# A nanobody against a bacterial DUF2283 protein

A glutamate in a loop of this bacterial DUF2283 domain-containing protein stands out at the binding site, its charge set beside a patch of aliphatic and aromatic side chains. All structures and binding effects described here are computed, not measured.

Target sequence: MAEIRVEQQRDDVYLVRVDEGDSSTEHRVTVTDEHVTRFGAGAEAERLLEASFRFLLERESKESILGRFELPVIARYFPEYPDEIRRRLSG

Starting nanobody: QVQLQESGGGLVQAGGSLRLSCATSTHSVRSLSTAWFRQAPGKEREFVAVLLANSDITDYANSVKNRFTISRDNAKNTVYLQMNSLKPEDTAVYYCAADRRGIVSRSARRFDNWGQGTQVTVSS

Predicted complex (target, then binder):
């Protein structure tokens, strides 16, 4: 069972830690105010990122997720992401 | 559809350096996420480095971190992999790969466009 922790580092950069007991990974994700407006469905950046990583972990192992990227890349690679993440954040 | 051509491979002694090039005439390298993978005999392709489209964001495999640097020269429409402090374990065929959508994964299966590879051999 993965634990996901999100911590703002600087400005628009967030550290996401994914912990699965005996292993963990870290990811630095750029999330701007515009990204939160576009994808967040009224949630704050930290909640958006937690939900986004649960979405990603259904599709990739934590080791396969890049260590650095910008939030909108998820939508470019997985076209269902905008609708799915909105649904998850609104429930 | 994206046409990629690697060059710059060769034989080098341990501790030495090489620079690999990945060029395309079909697309702007600025608009591509470009990665390097490598494959040693009898092994699966493993991720080496990536440079994300329209940004300076990079990511590296732990085994090459601080020794390899990926970069882009837009004027030459080429992505480079600078390999320093080479070890015999770095011996492999190196492949350039690209994706037009953006990329969130290090998995080779997620890249649709590949070059033909260039051999790097590091002698002890």
């Amino acid at each position: 069972m993965a634990e996901i922790r999100v911590e703002q580092q600087r400005d628009d950069v967030y550290l996401v830690r994914v912990d699965e007991g005996d292993s963990s990974t870290e990811h630095r994700v750029t999330v701007t105010d515009e990204h939160v407006t576009r994808f967040g469905a009224g949630a704050e950046a930290e909640r958006l990122l937690e939900a986004s990583f649960r979405f990603l972990l259904e599709r990739e192992s934590k080791e396969s997720i890049l260590g650095r990227f910008e939030l909108p890349v998820i939508a470019r690679y997985f076209p269902e992401y905008p609708d799915e993440i909105r649904r998850r954040l609104s429930g | 559809q994206v046409q990629l051509q690697e060059s710059g491979g060769g034989l080098v002694q341990a501790g030495g350096s090489l620079r690999l090039s990945c060029a395309t005439s079909t697309h702007s390298v600025r608009s591509l996420s470009t990665a390097w993978f490598r494959q040693a005999p009898g092994k699966e392709r493993e991720f080496v480095a990536v440079l994300l489209a329209n940004s300076d964001i990079t990511d590296y495999a732990n085994s090459v971190k601080n020794r390899f640097t990926i970069s882009r020269d837009n004027a030459k429409n080429t992505v480079y992999l600078q390999m320093n402090s080479l070890k015999p374990e770095d011996t492999a065929v190196y492949y350039c790969a690209a994706d037009r959508r953006g990329i969130v994964s290090r998995s080779a299966r997620r890249f649709d466009n590949w070059g033909q590879g260039t051999q790097v051999t590091v002698s002890s």

Numbering is sequential along each chain, with no antibody scheme. The binder's CDR3 meets that glutamate, target Glu60, along with Tyr77 and neighbouring hydrophobic residues, while CDR2 lies along target Leu66 to Phe69. Each step is compared with the baseline, the best design so far.

## The CDR3 face toward Glu60 and Tyr77

Step 1 combines Val50Thr and Ser105Asn, and the interface is predicted to bind far worse. In the baseline, binder Val50 rests against target Leu66 and Ser105 hydrogen-bonds to target Glu60. Added polarity at one position or bulk at the other may be responsible, but the variant cannot be placed reliably.

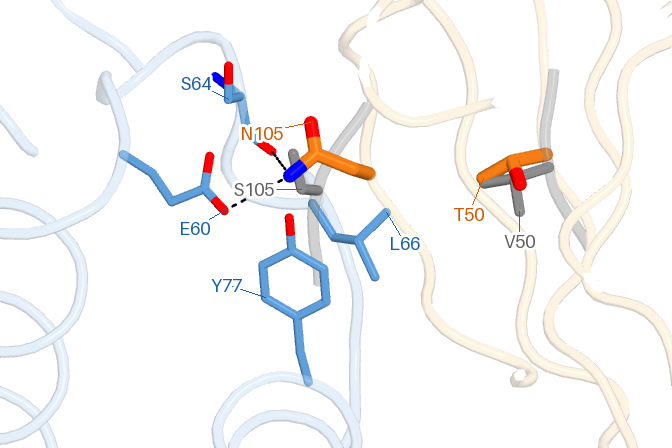
Ser105Asn and Val50Thr with target Glu60, Ser64, Leu66 and Tyr77; old side chains are gray, new ones orange and target residues blue. The close-ups each come from a single predicted structure, whose polar contacts are dashed; the description keeps to bonds found in a majority of the models.

In step 2, the Arg101Lys and Ser105Pro variant loses much of its predicted affinity, and its placement is uncertain. Arg101 normally lies against target Tyr77. Proline cannot supply the serine's hydrogen bond to Glu60 and may also distort the loop.

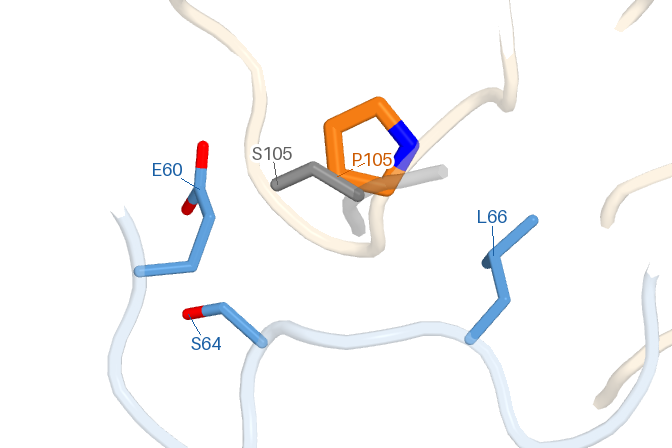
Ser105Pro, laid onto the baseline pose, with target Glu60, Ser64 and Leu66.

In step 3, Asp99Glu and Arg110Ala make a poorer predicted binder. Arg110 forms a salt bridge with target Glu60, hydrogen-bonds to the Arg59 backbone and lies against Tyr77 and Phe78. Alanine keeps only contact with Tyr77, which plausibly explains the decline, though Glu99 also gives up the aspartate's faint touch on that ring.

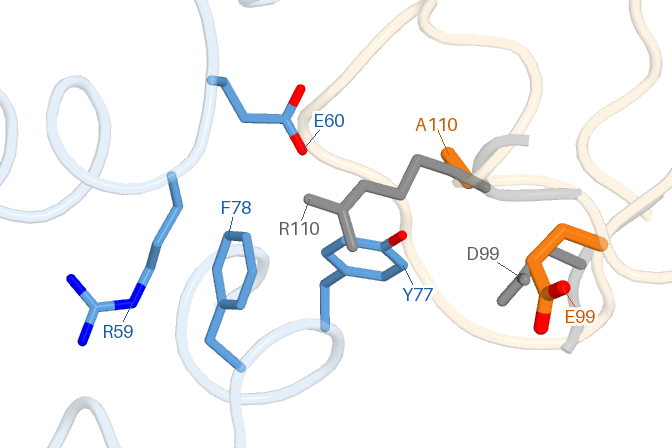
Arg110Ala and Asp99Glu with target Arg59, Glu60, Tyr77 and Phe78.

## CDR1, CDR2 and the flanks of CDR3

Step 4 carries Ser28Thr and Ala108Pro, and is predicted to outperform the baseline. Neither position holds a steady target contact before or after, so contacts do not explain the gain. Proline might stiffen CDR3. Both replacements are carried forward.

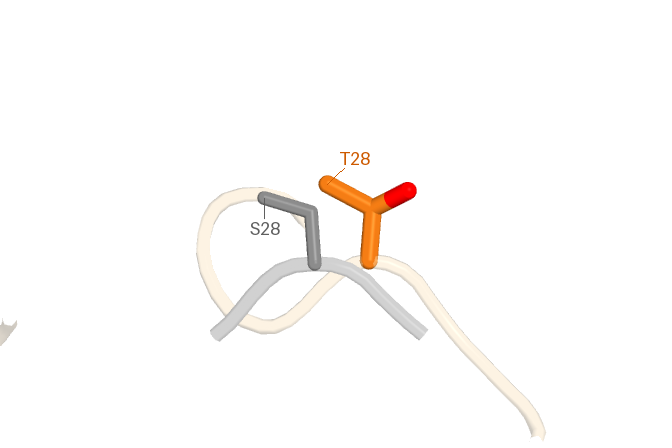
Ser28Thr, with no target residue near enough to draw.

Step 5 brings Ile57Val and Asp99Ile, and predicted binding moves upward. The shorter Val57 only grazes target Arg68, Phe69 and Glu70, where isoleucine sat closely. Ile99, like the aspartate, meets target Tyr77, and a hydrophobic side chain may suit that ring better. The pair joins the baseline.

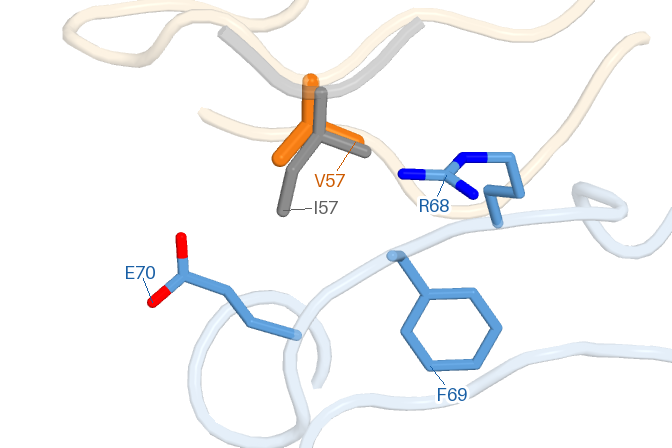
Ile57Val with target Arg68, Phe69 and Glu70.

With Asp59Asn and Arg110Leu in step 6, the modelled interface binds far worse. Binder Asn59 keeps the hydrogen bond to the target Gly67 backbone and adds one to the Arg68 backbone. Leu110 still touches Tyr77 but loses the links to target Arg59 and Glu60, making it the likelier cause.

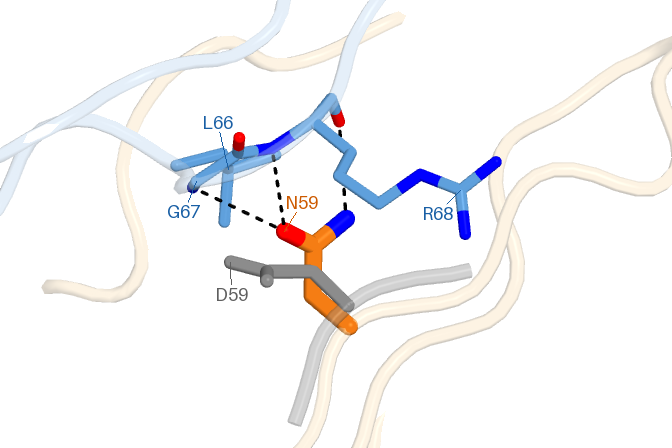
Asp59Asn with target Leu66, Gly67 and Arg68.

## CDR3 along Glu60 to Leu66

The step 7 variant, Arg106Trp with Arg109Met, loses substantial predicted affinity. Trp106 preserves the backbone pairing with target Ser64 and adds contact with Glu63, while Met109 drops the hydrogen bond to the target Arg59 backbone. Removing positive charge near the target's glutamates may outweigh the new packing.

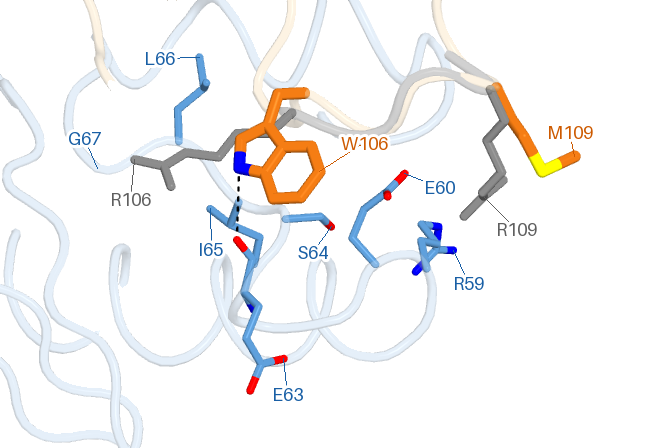
Arg106Trp and Arg109Met with target Arg59, Glu60, Glu63, Ser64 and Leu66.

In step 8, Ser105Asp and Ser107Ala make a much poorer predicted binder, with no dependable binding geometry. Ser107 only brushes target Glu60 and Ser64 in the baseline. Aspartate at 105 would put a negative charge against Glu60, where serine donates a hydrogen bond.

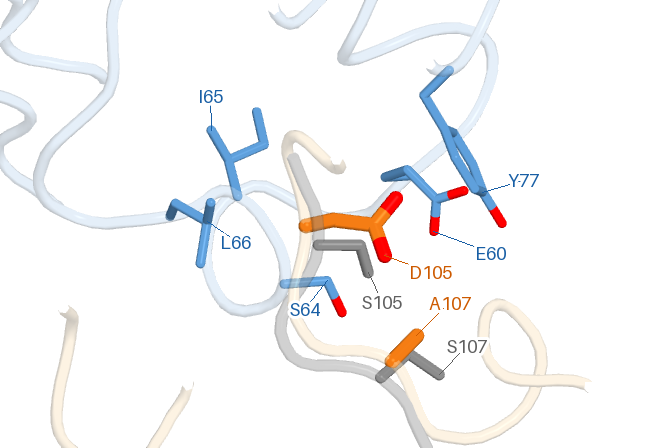
Ser105Asp and Ser107Ala with target Glu60, Ser64, Ile65, Leu66 and Tyr77.

## The surroundings of Leu66 and Glu60

Step 9, carrying Leu52Pro and Ser105Arg, is predicted to underperform the baseline badly, and its pose is unresolved. Proline removes the leucine that meets target Leu66 and may disturb CDR2. Arginine complements Glu60 in charge but may be too long for the serine's space.

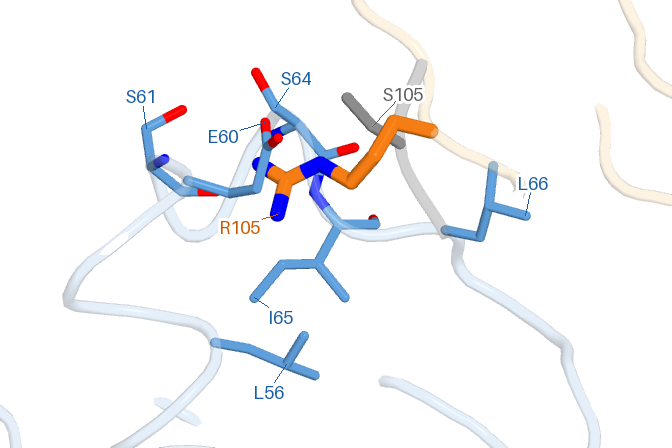
Ser105Arg, laid onto the baseline pose, with target Leu56, Glu60, Ser64, Ile65 and Leu66.

Step 10 pairs Gly102Tyr with Ser105Lys, and predicted binding turns sharply downward, without a trustworthy pose. Gly102 skims target Val73, Arg76 and Tyr77, so a ring there could crowd the helix. Lysine may likewise be too long beside Glu60.

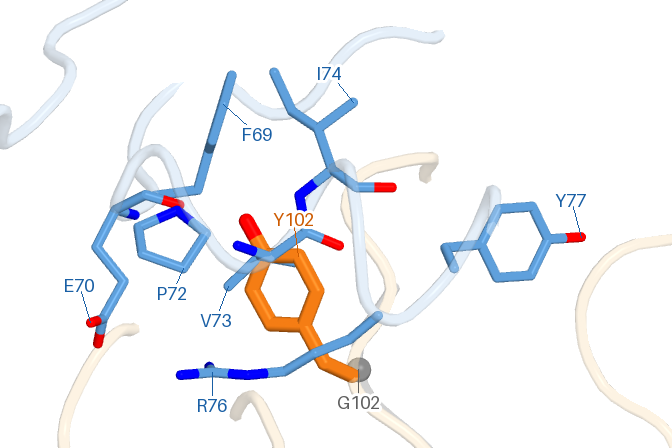
Gly102Tyr, laid onto the baseline pose, with target Phe69, Val73, Arg76 and Tyr77.

For Leu52Phe and Ser105Thr in step 11, the interface is expected to bind far worse, and the binder's position is uncertain. Threonine retains a hydroxyl for target Glu60, but its extra methyl, or the larger ring beside target Leu66, may not fit.

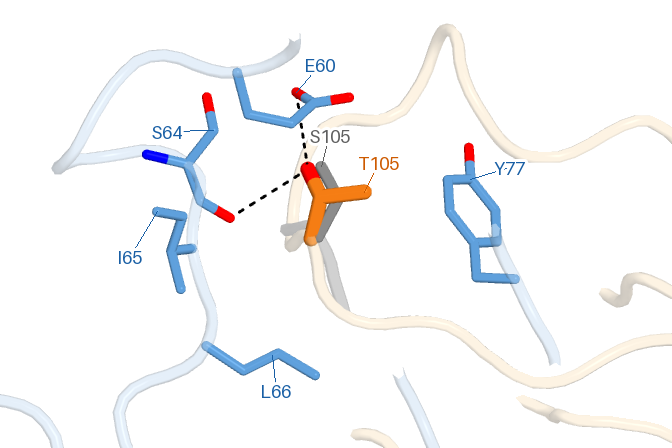
Ser105Thr with target Glu60, Ser64, Ile65, Leu66 and Tyr77.

The Gly102Asn and Ser105Leu variant of step 12 suffers a large loss of predicted affinity. Asn102 only brushes target Tyr77. Leu105 trades the Glu60 hydrogen bond for packing against target Glu60, Ser64, Ile65 and Phe78. Binder Val50 loses Leu66 and Val104 loses Val73, suggesting that added bulk shifts the fit.

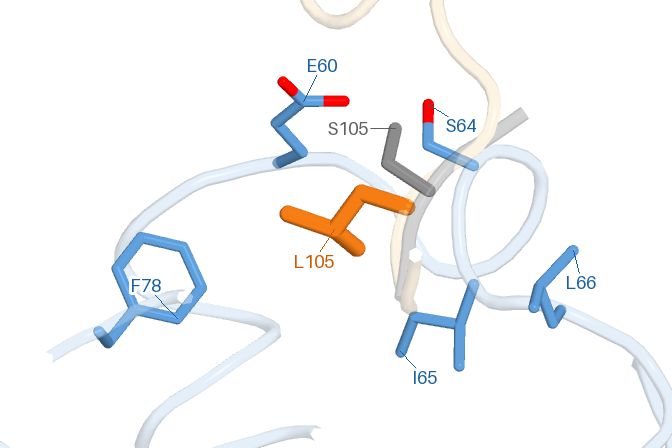
Ser105Leu with target Glu60, Ser64, Ile65, Leu66 and Phe78.

In step 13, Thr58Ser and Ser105Asn make a far poorer predicted binder. Position 58 grazes target Arg68 either way. Asn105 hydrogen-bonds to both Glu60 and Ser64, yet binder Leu52 and Arg106 lose target Leu66, and Arg110 loses its bond to the Arg59 backbone. Hydrogen bonding at 105 thus seems insufficient without serine's small size.

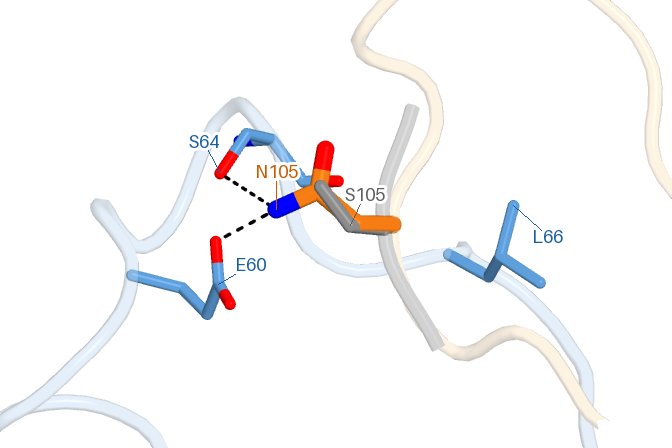
Ser105Asn with target Glu60, Ser64 and Leu66.

## The hydrophobic patch and the periphery

Step 14 carries Val50Thr and Val104Ala, and is predicted to fall far below the baseline, with no reliable placement. Val104 sits among target Phe69, Val73, Ile74 and Phe78 while its backbone pairs with Leu66. Alanine would probably leave a gap there, and Thr50 brings a hydroxyl to a nonpolar contact.

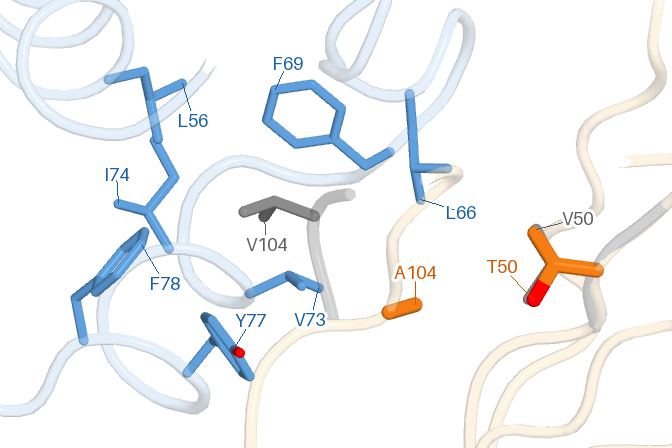
Val104Ala and Val50Thr, laid onto the baseline pose, with target Leu66, Phe69, Val73, Ile74 and Phe78.

Step 15 introduces Asn54Asp and Phe111Trp, and predicted binding rises. Neither position contacts the target steadily, before or after. Binder Phe47 gains target Leu66 and Leu52 regains Phe69, while Asp59 loses Leu66, so any benefit appears indirect. Both replacements enter the baseline.

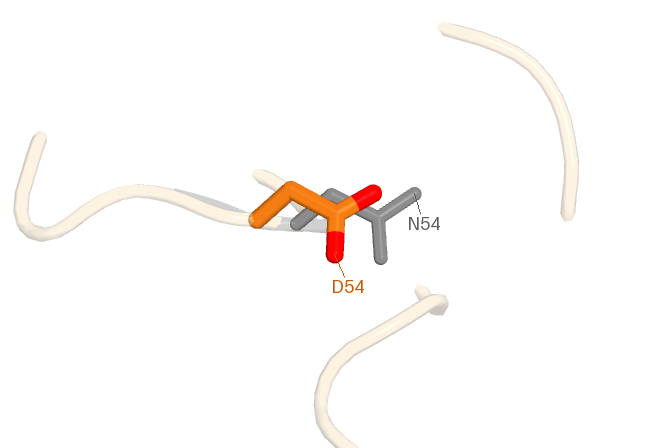
Asn54Asp, with no target residue near enough to draw.

## CDR2 along Arg68 to Glu70

With Leu52Phe and Arg110Ile in step 16, the modelled interface binds far worse and its geometry is unresolved. Phenylalanine may crowd target Leu66 and Phe69, where leucine sits. Isoleucine cannot reproduce the arginine's salt bridge to Glu60 or its hydrogen bond to the target Arg59 backbone.

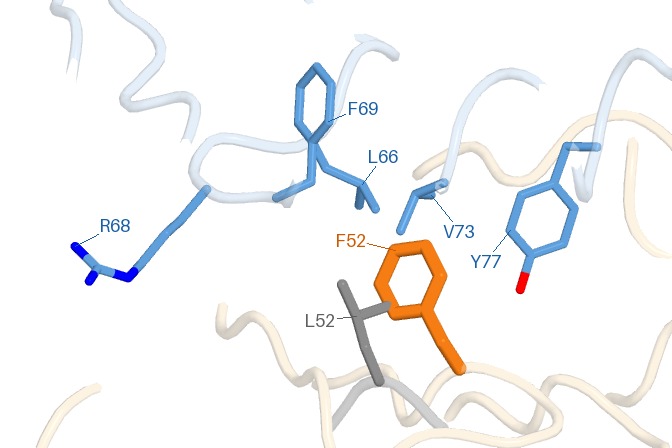
Leu52Phe with target Leu66, Arg68, Phe69, Val73 and Tyr77.

The step 17 variant, Val57Asp with Thr58Arg, gains predicted affinity. Where valine simply touches target Arg68 and Glu70, Asp57 forms a salt bridge with Arg68, which may outweigh its closeness to the like-charged Glu70. Arg58, like threonine, only grazes Arg68. Binder Ser55 also gains contact with Glu70, and both replacements are kept.

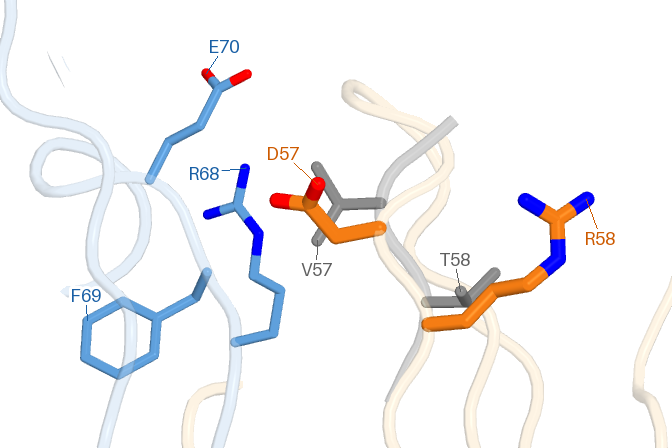
Val57Asp and Thr58Arg with target Arg68, Phe69 and Glu70.

## The resulting complex

The step 17 design is the best overall, predicted to bind far better than the start, with a confidently modelled interface. It carries Ser28Thr, Asn54Asp, Ile57Asp, Thr58Arg, Asp99Ile, Ala108Pro and Phe111Trp.

Final nanobody: QVQLQESGGGLVQAGGSLRLSCATSTHTVRSLSTAWFRQAPGKEREFVAVLLADSDDRDYANSVKNRFTISRDNAKNTVYLQMNSLKPEDTAVYYCAAIRRGIVSRSPRRWDNWGQGTQVTVSS

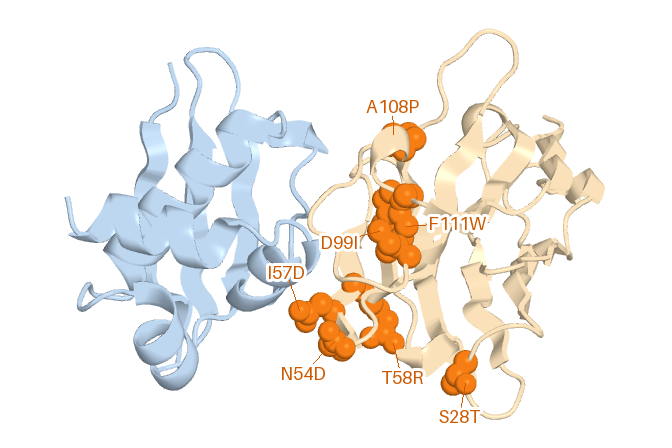
The final complex, with the target pale blue, the binder pale orange and side chains that differ from the start as orange spheres.

## What the target wants

Every step changes a pair of residues, so preferences at single positions are inferences. Around target Glu60, the predictions favor a small hydroxyl at binder 105, arginine at 110 for the salt bridge, and arginines at 106 and 109. On the hydrophobic patch they favor Val104 against target Phe69, Val73 and Ile74, and aliphatic Val50 and Leu52 against Leu66. Target Tyr77 is covered by binder Ile99, Arg101 and Ile103, with glycine left at 102. Along CDR2, the favored design has Asp57 facing target Arg68 and Asp59 bonding to the Gly67 backbone.

The predictions argue against replacing Ser105, removing the charge of Arg110, shrinking Val104, adding polarity at 50, or placing a ring or proline at 52. They favor preserving this core and varying its edges.